Biochemist: The target is a RES domain-containing protein from Gammaproteobacteria: MTERVLWRISNFKDLSGIGGTKVSGRWHTKGHPVVYLADWPATSLLEVLVHLELSMDELPEHFTLLRVELPDSISVIDGHDHLNEDWQMDVLATRKIGDRWLQGEESLLYRVPTAIVPANCNYLFNPLHPDAASAKLTAFDFPADKRLF

The starting minibinder is: MSARERKRARQERLARAFQTAFRILARLFPEIGAEGIFQQLLALAAGYDPSTARFLERRLRPLYPRLQ

In silico complex, binder last:
Amino acid sequence: MTERVLWRISNFKDLSGIGGTKVSGRWHTKGHPVVYLADWPATSLLEVLVHLELSMDELPEHFTLLRVELPDSISVIDGHDHLNEDWQMDVLATRKIGDRWLQGEESLLYRVPTAIVPANCNYLFNPLHPDAASAKLTAFDFPADKRLF
Amino acid sequence: MSARERKRARQERLARAFQTAFRILARLFPEIGAEGIFQQLLALAAGYDPSTARFLERRLRPLYPRLQ
Repeated sequence: MTERVLWRISNFKDLSGIGGTKVSGRWHTKGHPVVYLADWPATSLLEVLVHLELSMDELPEHFTLLRVELPDSISVIDGHDHLNEDWQMDVLATRKIGDRWLQGEESLLYRVPTAIVPANCNYLFNPLHPDAASAKLTAFDFPADKRLF
Repeated sequence: MSARERKRARQERLARAFQTAFRILARLFPEIGAEGIFQQLLALAAGYDPSTARFLERRLRPLYPRLQ
């Protein structure tokens, strides 16, 4: 039995994508339910920890890490072929790409590159796709206090 | 505070974030192994700023000799 495992650091313990309706991201315009997942959670975790250290903000009580299991048979479109050379600097273009994909319901996942590690990818997850119900969620709550590690 | 001192202070904060991330990931993913996790985090840091990745490796590698 083959499964795809994806990750998200989130205050929400579901895949409804309601945050995407309220705030635009790199790959979507505000108003679209969408969830951003990663094949490796280290990127998001490091970014959160660096932000907290550099801003000197108080740590949250805990971090929630979502583990998302999907059957390997679910539909995935590779978004790499649709990108310009300067995609990292052109948020309007990447938002158009994501919005078009979300509206079309062509696949459950849309694979997008990261700028950091070639072997790692981010995925857009469309909560409105019929196969969204196949996702199995496990939530891990970790205290932000370093003494528990 | 001088520019050199501000740079050093920022680098030490980044090292702390890196160590915290390393400890969390090593506990969550024991099957990957500590060296694998360390290298993944260095690659992420290098993607942002290669000089920062060199600093983190020099600063943190001696603290974790088991990673070699």

Structural biologist: All the structures and binding effects here come from computation, not measurement.

Biochemist: Could you tell me whether A21S+F29D improves the binder's affinity for the target?

Structural biologist: No, predicted affinity drops sharply. In the starting binder, A21 on helix 1 touches target L45, and loop residue F29 lies against target W7, W40 and P41. The mutant can't be placed reliably, perhaps because polar side chains suit these greasy surfaces poorly.

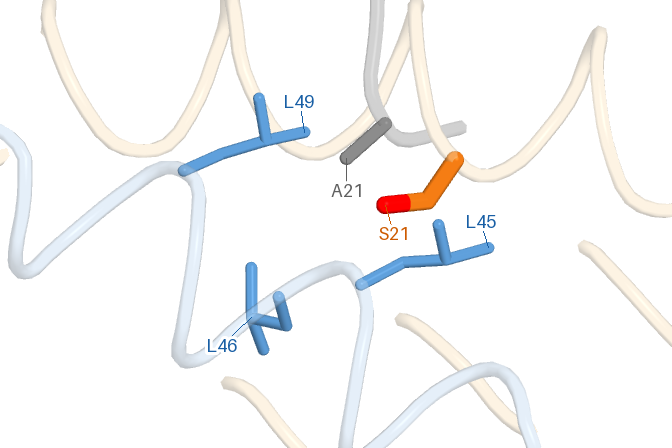
A21S near target L45, L46 and L49, with the old side chain gray, the new one orange and target residues blue. Here and below, any dashes link polar atoms that lie close in one sampled model; some don't hold up in repeat predictions, and the text doesn't count them.

Biochemist: Is R13Y+R16I+A17K expected to increase affinity?

Structural biologist: No, a large decrease is expected. On binder helix 1, R13 meets target E53 and M56, R16 forms a salt bridge with E53, and A17 sits against target L49, V50 and E53. No dependable complex emerges, but isoleucine cannot keep the bridge, and lysine may crowd alanine's spot.

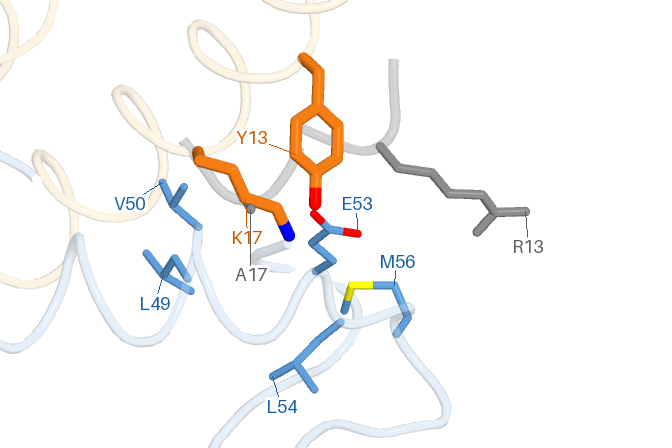
A17K and R13Y with target L49, V50, E53, L54 and M56.

Biochemist: Verdict on R13N+I24W?

Structural biologist: Strongly detrimental, as modelled. Binder I24, on helix 1, nestles against target L45 and F149. Tryptophan may be too bulky there, while asparagine has less reach than R13. With the mutant's placement uncertain, I can't separate the two.

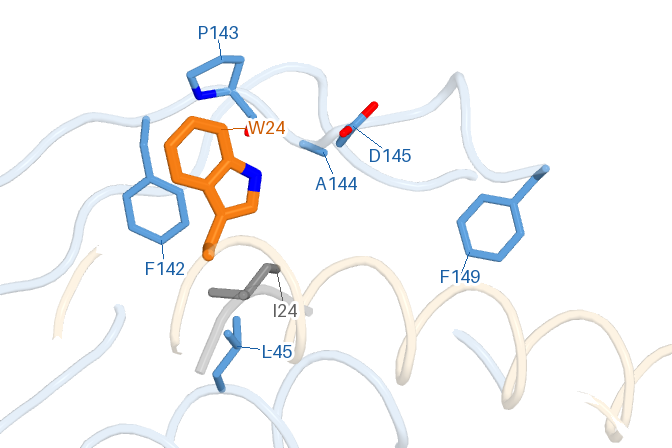
I24W among target L45, F142, D145 and F149.

Biochemist: With L28K+L44D, is binding tightened or loosened?

Structural biologist: Greatly loosened, by the look of the prediction. Binder L28 on helix 1 contacts target F142, and L44 on helix 2 covers target A42, T43 and V117. The mutant finds no convincing fit, plausibly because burying charges in place of leucines is costly.

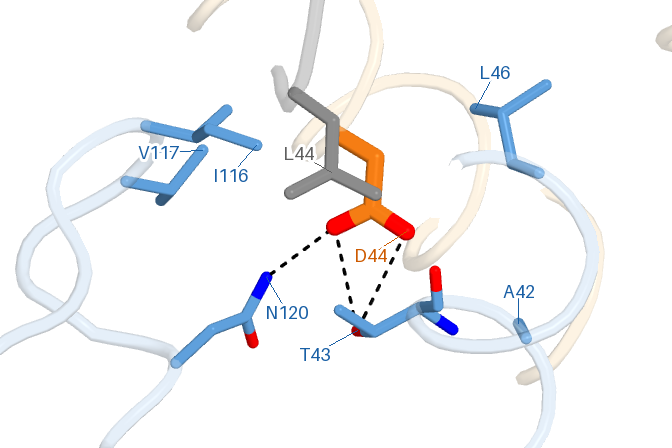
L44D beside target A42, T43 and V117.

Biochemist: Does A21V+L44M+L63V improve affinity?

Structural biologist: No, computed affinity drops. Binder A21 and L44 face the target around L45 and A42, while L63 on helix 3 makes no lasting contact. All three stay hydrophobic and the new arrangement is uncertain, so the contacts don't explain the loss.

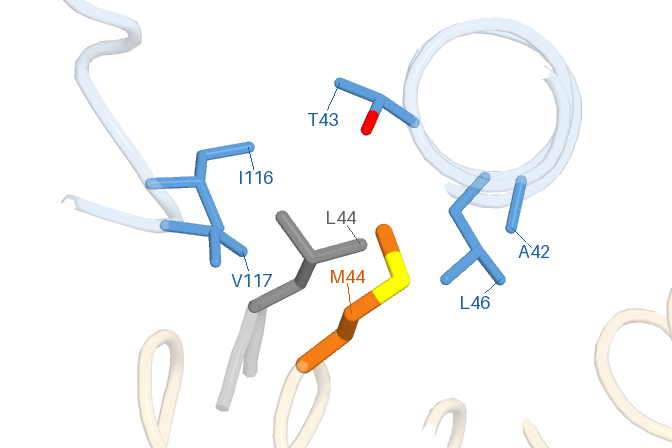
L44M with target A42, T43, L46 and V117.

Biochemist: Should we expect higher affinity from R10W+Y48H?

Structural biologist: No, a decrease is expected. Binder R10 on helix 1 leans on target L54, and loop residue Y48 hydrogen-bonds to target E47 and touches I116. The shorter histidine might miss those partners, though there is no trustworthy structure to check.

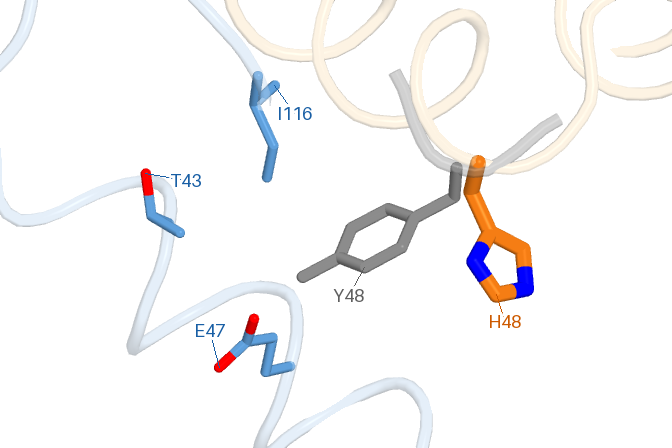
Y48H laid onto the earlier design's pose, with target T43, E47 and I116.

Biochemist: Your verdict on R16K+Q40F?

Structural biologist: Predicted to be very detrimental. Binder R16 pairs with target E53, and Q40 on helix 2 rests on target W40. Lysine keeps the charge, while phenylalanine replaces a polar amide with a ring that may fit badly. Without a clear binding mode, neither can be singled out.

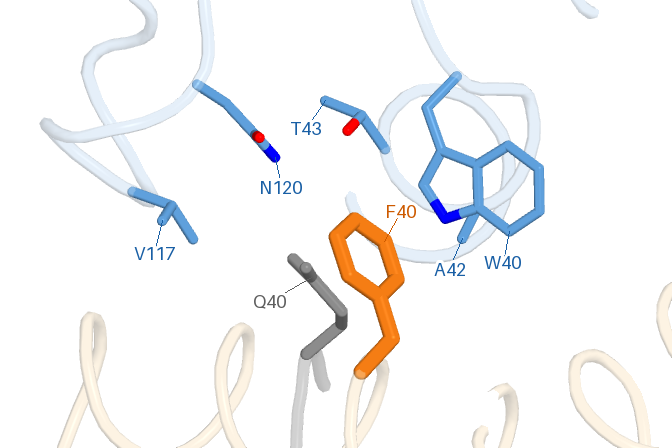
Q40F near target W40, A42 and N120.

Biochemist: Does I24T+Y48A tighten or loosen binding?

Structural biologist: It loosens it, going by the model. Threonine offers target L45 and F149 less hydrophobic surface, and alanine lacks the hydroxyl and ring that met target E47 and I116. That is inference, since the mutant's position is unresolved.

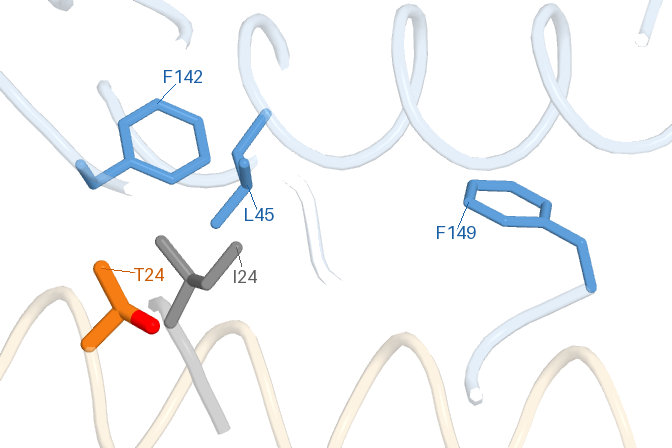
I24T with target L45, F142 and F149.

Biochemist: Can you tell me whether R16Y+A17I+L44T improves affinity?

Structural biologist: No, predicted affinity drops, and the starting design remains the running best. The mutant gives up the charge facing target E53, adds bulk by target L49 and V50, and shortens the side chain over target V117. Any of these could matter, but the new contacts can't be trusted.

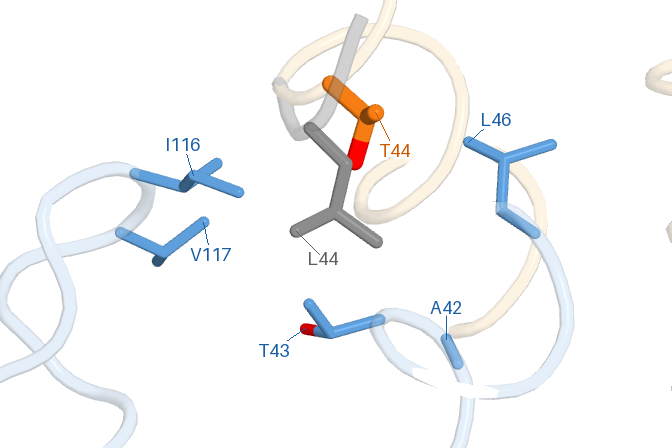
L44T superposed on the earlier design's pose, with target A42, T43 and V117.

Biochemist: Is R13I+A43S+L44M expected to increase affinity?

Structural biologist: Yes, a large increase is expected, making this the running best. Where binder R13 met target E53 and M56, I13 lies against V50, E53 and L54, a largely greasy patch that plausibly suits isoleucine. Binder M44 keeps target A42 and V117 and trades T43 for N120. Beside it, S43 grazes target A119, whereas alanine had no steady partner.

The binder also shifts: its F18 and A21 gain target L46, and its F29 gains target L65, while its L14 loses target V50 and L54, and its A17 loses V50. No single substitution can take the credit.

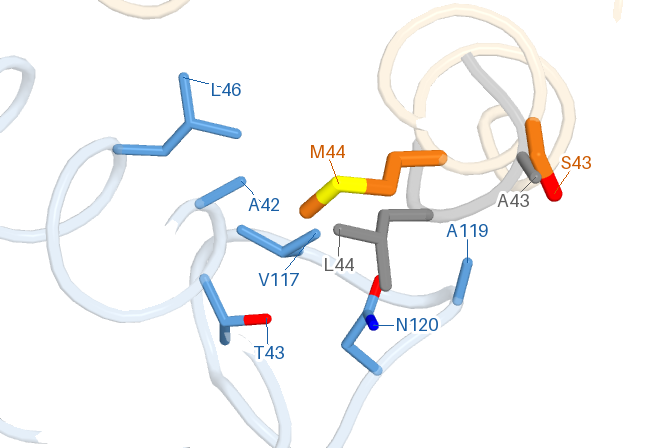
L44M and A43S with target A42, V117, A119 and N120, the old binder laid onto the new pose.

Biochemist: Verdict on adding A21V+R23V+L41Y to that?

Structural biologist: Highly detrimental in the prediction. Binder A21 touches target L45 and L46, R23 on helix 1 hydrogen-bonds to the backbone of target L148, and L41 on helix 2 brushes target A42. The mutant has no reliable placement. Losing arginine's hydrogen bond or accommodating tyrosine could be responsible.

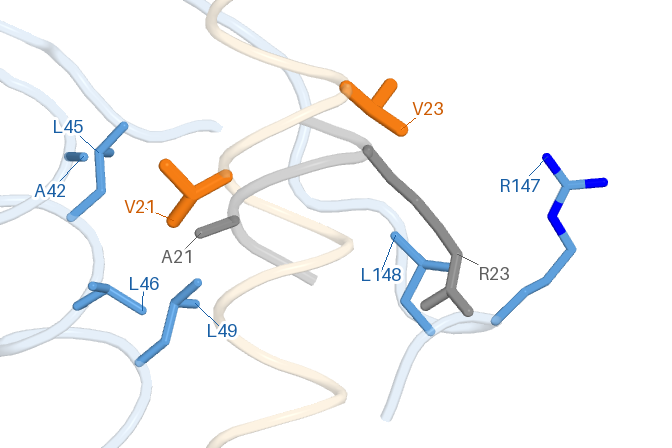
A21V and R23V with target L45, L46, R147 and L148.

Biochemist: With A21V+R66E, is binding tighter or looser?

Structural biologist: Much looser, as computed. Valine enlarges the side chain facing target L45 and L46, and R66E reverses a charge on binder helix 3 that has no steady target partner. No credible complex results, and the old contacts leave the drop unexplained.

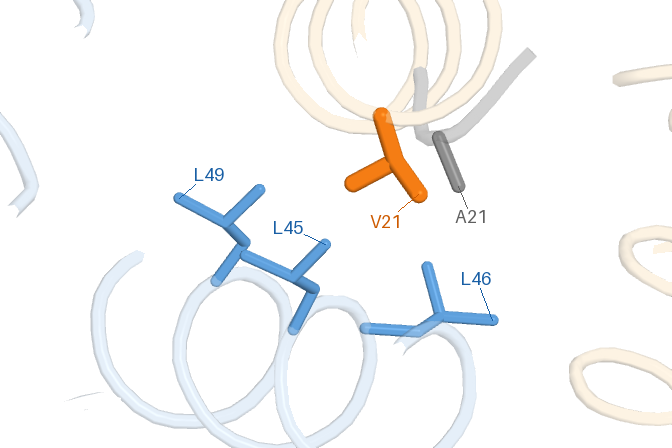
A21V beside target L45, L46 and L49.

Biochemist: Would T20S+G47A improve affinity?

Structural biologist: No, modelled affinity falls steeply. Binder T20 on helix 1 touches target L49, L148 and F149 and hydrogen-bonds to the L148 backbone; serine retains only L49. Binder G47 on helix 2 skims target P118 and A119, which alanine doesn't.

Elsewhere, binder F18 loses target L46, binder A17 regains target V50, and binder L28 and F29 exchange target F142 and L65 for F140 and W40. Two small changes seem to unsettle a broad surface.

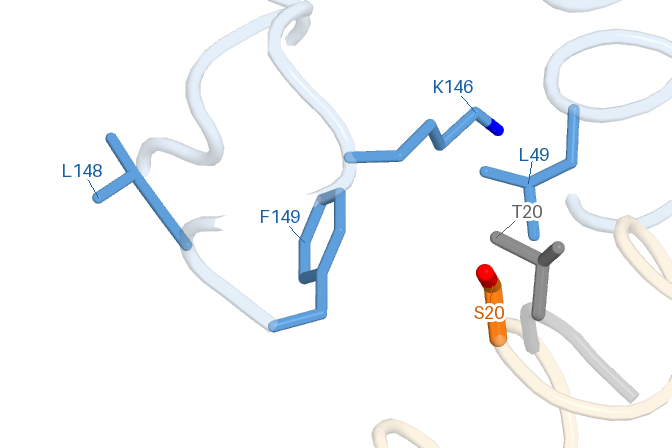
T20S with target L49, L148 and F149.

Biochemist: Is an increase in affinity expected from A21V+F38Y?

Structural biologist: Yes, an increase is expected, and this becomes the running best. Binder V21 keeps alanine's contacts with target L45 and L46 and adds A42, perhaps filling the space better. Position 38 on binder helix 2 has no steady target contact before or after. A21V also appears in three losing mutants, so its company seems to matter, and I can't credit it alone.

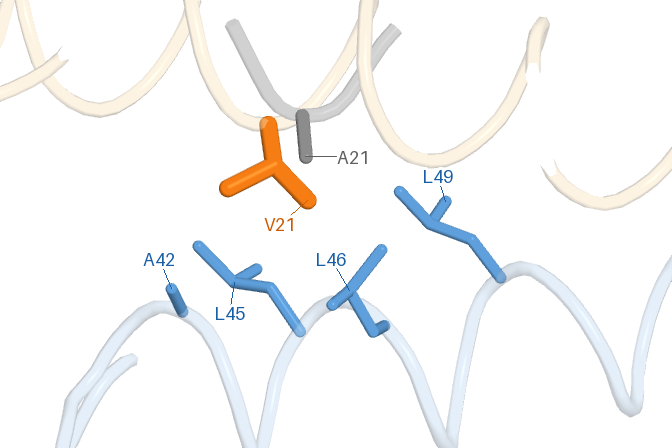
A21V among target A42, L45, L46 and L49.

Biochemist: And the verdict on I13Y+R16E+F29L?

Structural biologist: Neutral, by prediction, so it isn't carried forward. Binder Y13 touches target V50 and E53 as isoleucine does, while E16 forfeits the salt bridge to E53. Binder L29 keeps target W7, L65 and F140 and adds P41.

Binder A17 and L28 gain hydrophobic contacts, but R23 loses its hydrogen bond and R27 its hold on target D145 and L148. The gains and losses may cancel.

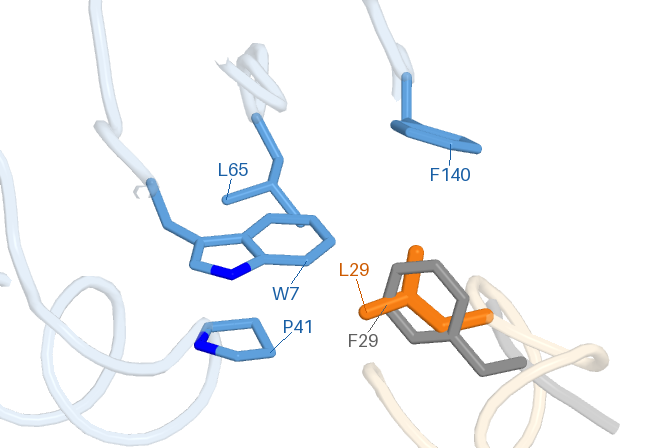
F29L with target W7, P41, L65 and F140.

Biochemist: With R27F+P65E, is binding tightened or loosened?

Structural biologist: Tightened, by the look of the model, giving a new running best. Binder R27 on helix 1 forms a salt bridge with target D145 and touches L148. Phenylalanine gives up the bridge but lies against target F142 and L148, while binder L28 gains target L65 and F140. A ring plausibly suits that hydrophobic patch. Binder position 65, on helix 3, makes no steady contact either way, though it could contribute indirectly.

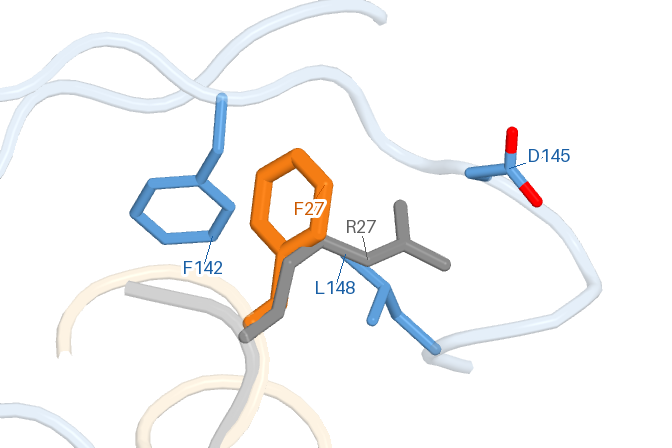
R27F beside target F142, D145 and L148.

Biochemist: Could you say whether T20E+S43I improves affinity?

Structural biologist: No, predicted affinity drops. Binder E20 keeps target L49 and F149 and adds L148, but brings its negative charge close to target D145, which probably repels it. Binder I43 only brushes target A119, as serine does. Although binder I13 gains target L54, binder R23 loses its hydrogen bond and I24 loses target L148 and F149.

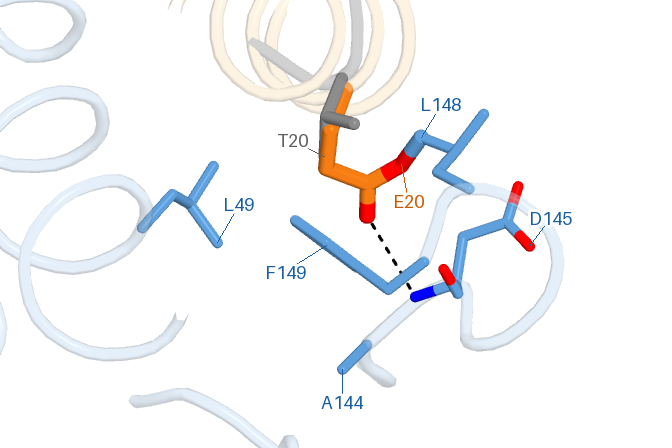
T20E with target L49, D145, L148 and F149.

Biochemist: Which design is best overall?

Structural biologist: The one carrying R13I+A21V+R27F+F38Y+A43S+L44M+P65E, predicted to bind far better than the start, with a confidently modelled interface: MSARERKRARQEILARAFQTVFRILAFLFPEIGAEGIYQQLLSMAAGYDPSTARFLERRLRPLYERLQ

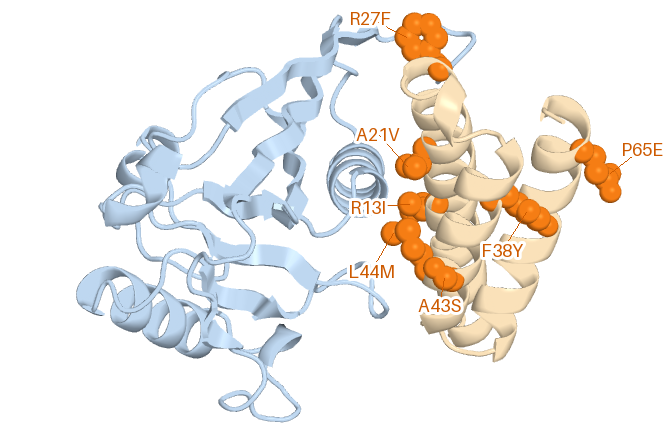
The whole final complex, target pale blue and binder pale orange, with side chains that differ from the start as orange spheres.

Biochemist: So what does this target want from a binder?

Structural biologist: The predictions favor a long hydrophobic face on binder helix 1. Its I13 meets target V50 and E53, while its F18, V21 and L25 cover target A42, L45 and L46. Binder I24, F27 and L28 engage the target patch of F140, F142, L148 and F149. Binder position 29 seems to need a hydrophobic side chain, phenylalanine or perhaps leucine, against target W7 and L65. On helix 2, binder Q40 and M44 rest on target W40, with the flexible methionine also reaching target A42, L46 and N120.

Polar contacts complete the interface. Binder R23 and Y48 hydrogen-bond to the target backbone at L148 and I116, and binder R16 pairs with target E53, though one mutant loses that bridge at no net predicted cost. At binder position 20, threonine is favored against target L49 and F149.

The predictions argue against charges at binder positions 28, 29 and 44, an acid near target D145, and tryptophan or threonine at binder position 24. Since every mutant combines substitutions, each of these preferences is an inference.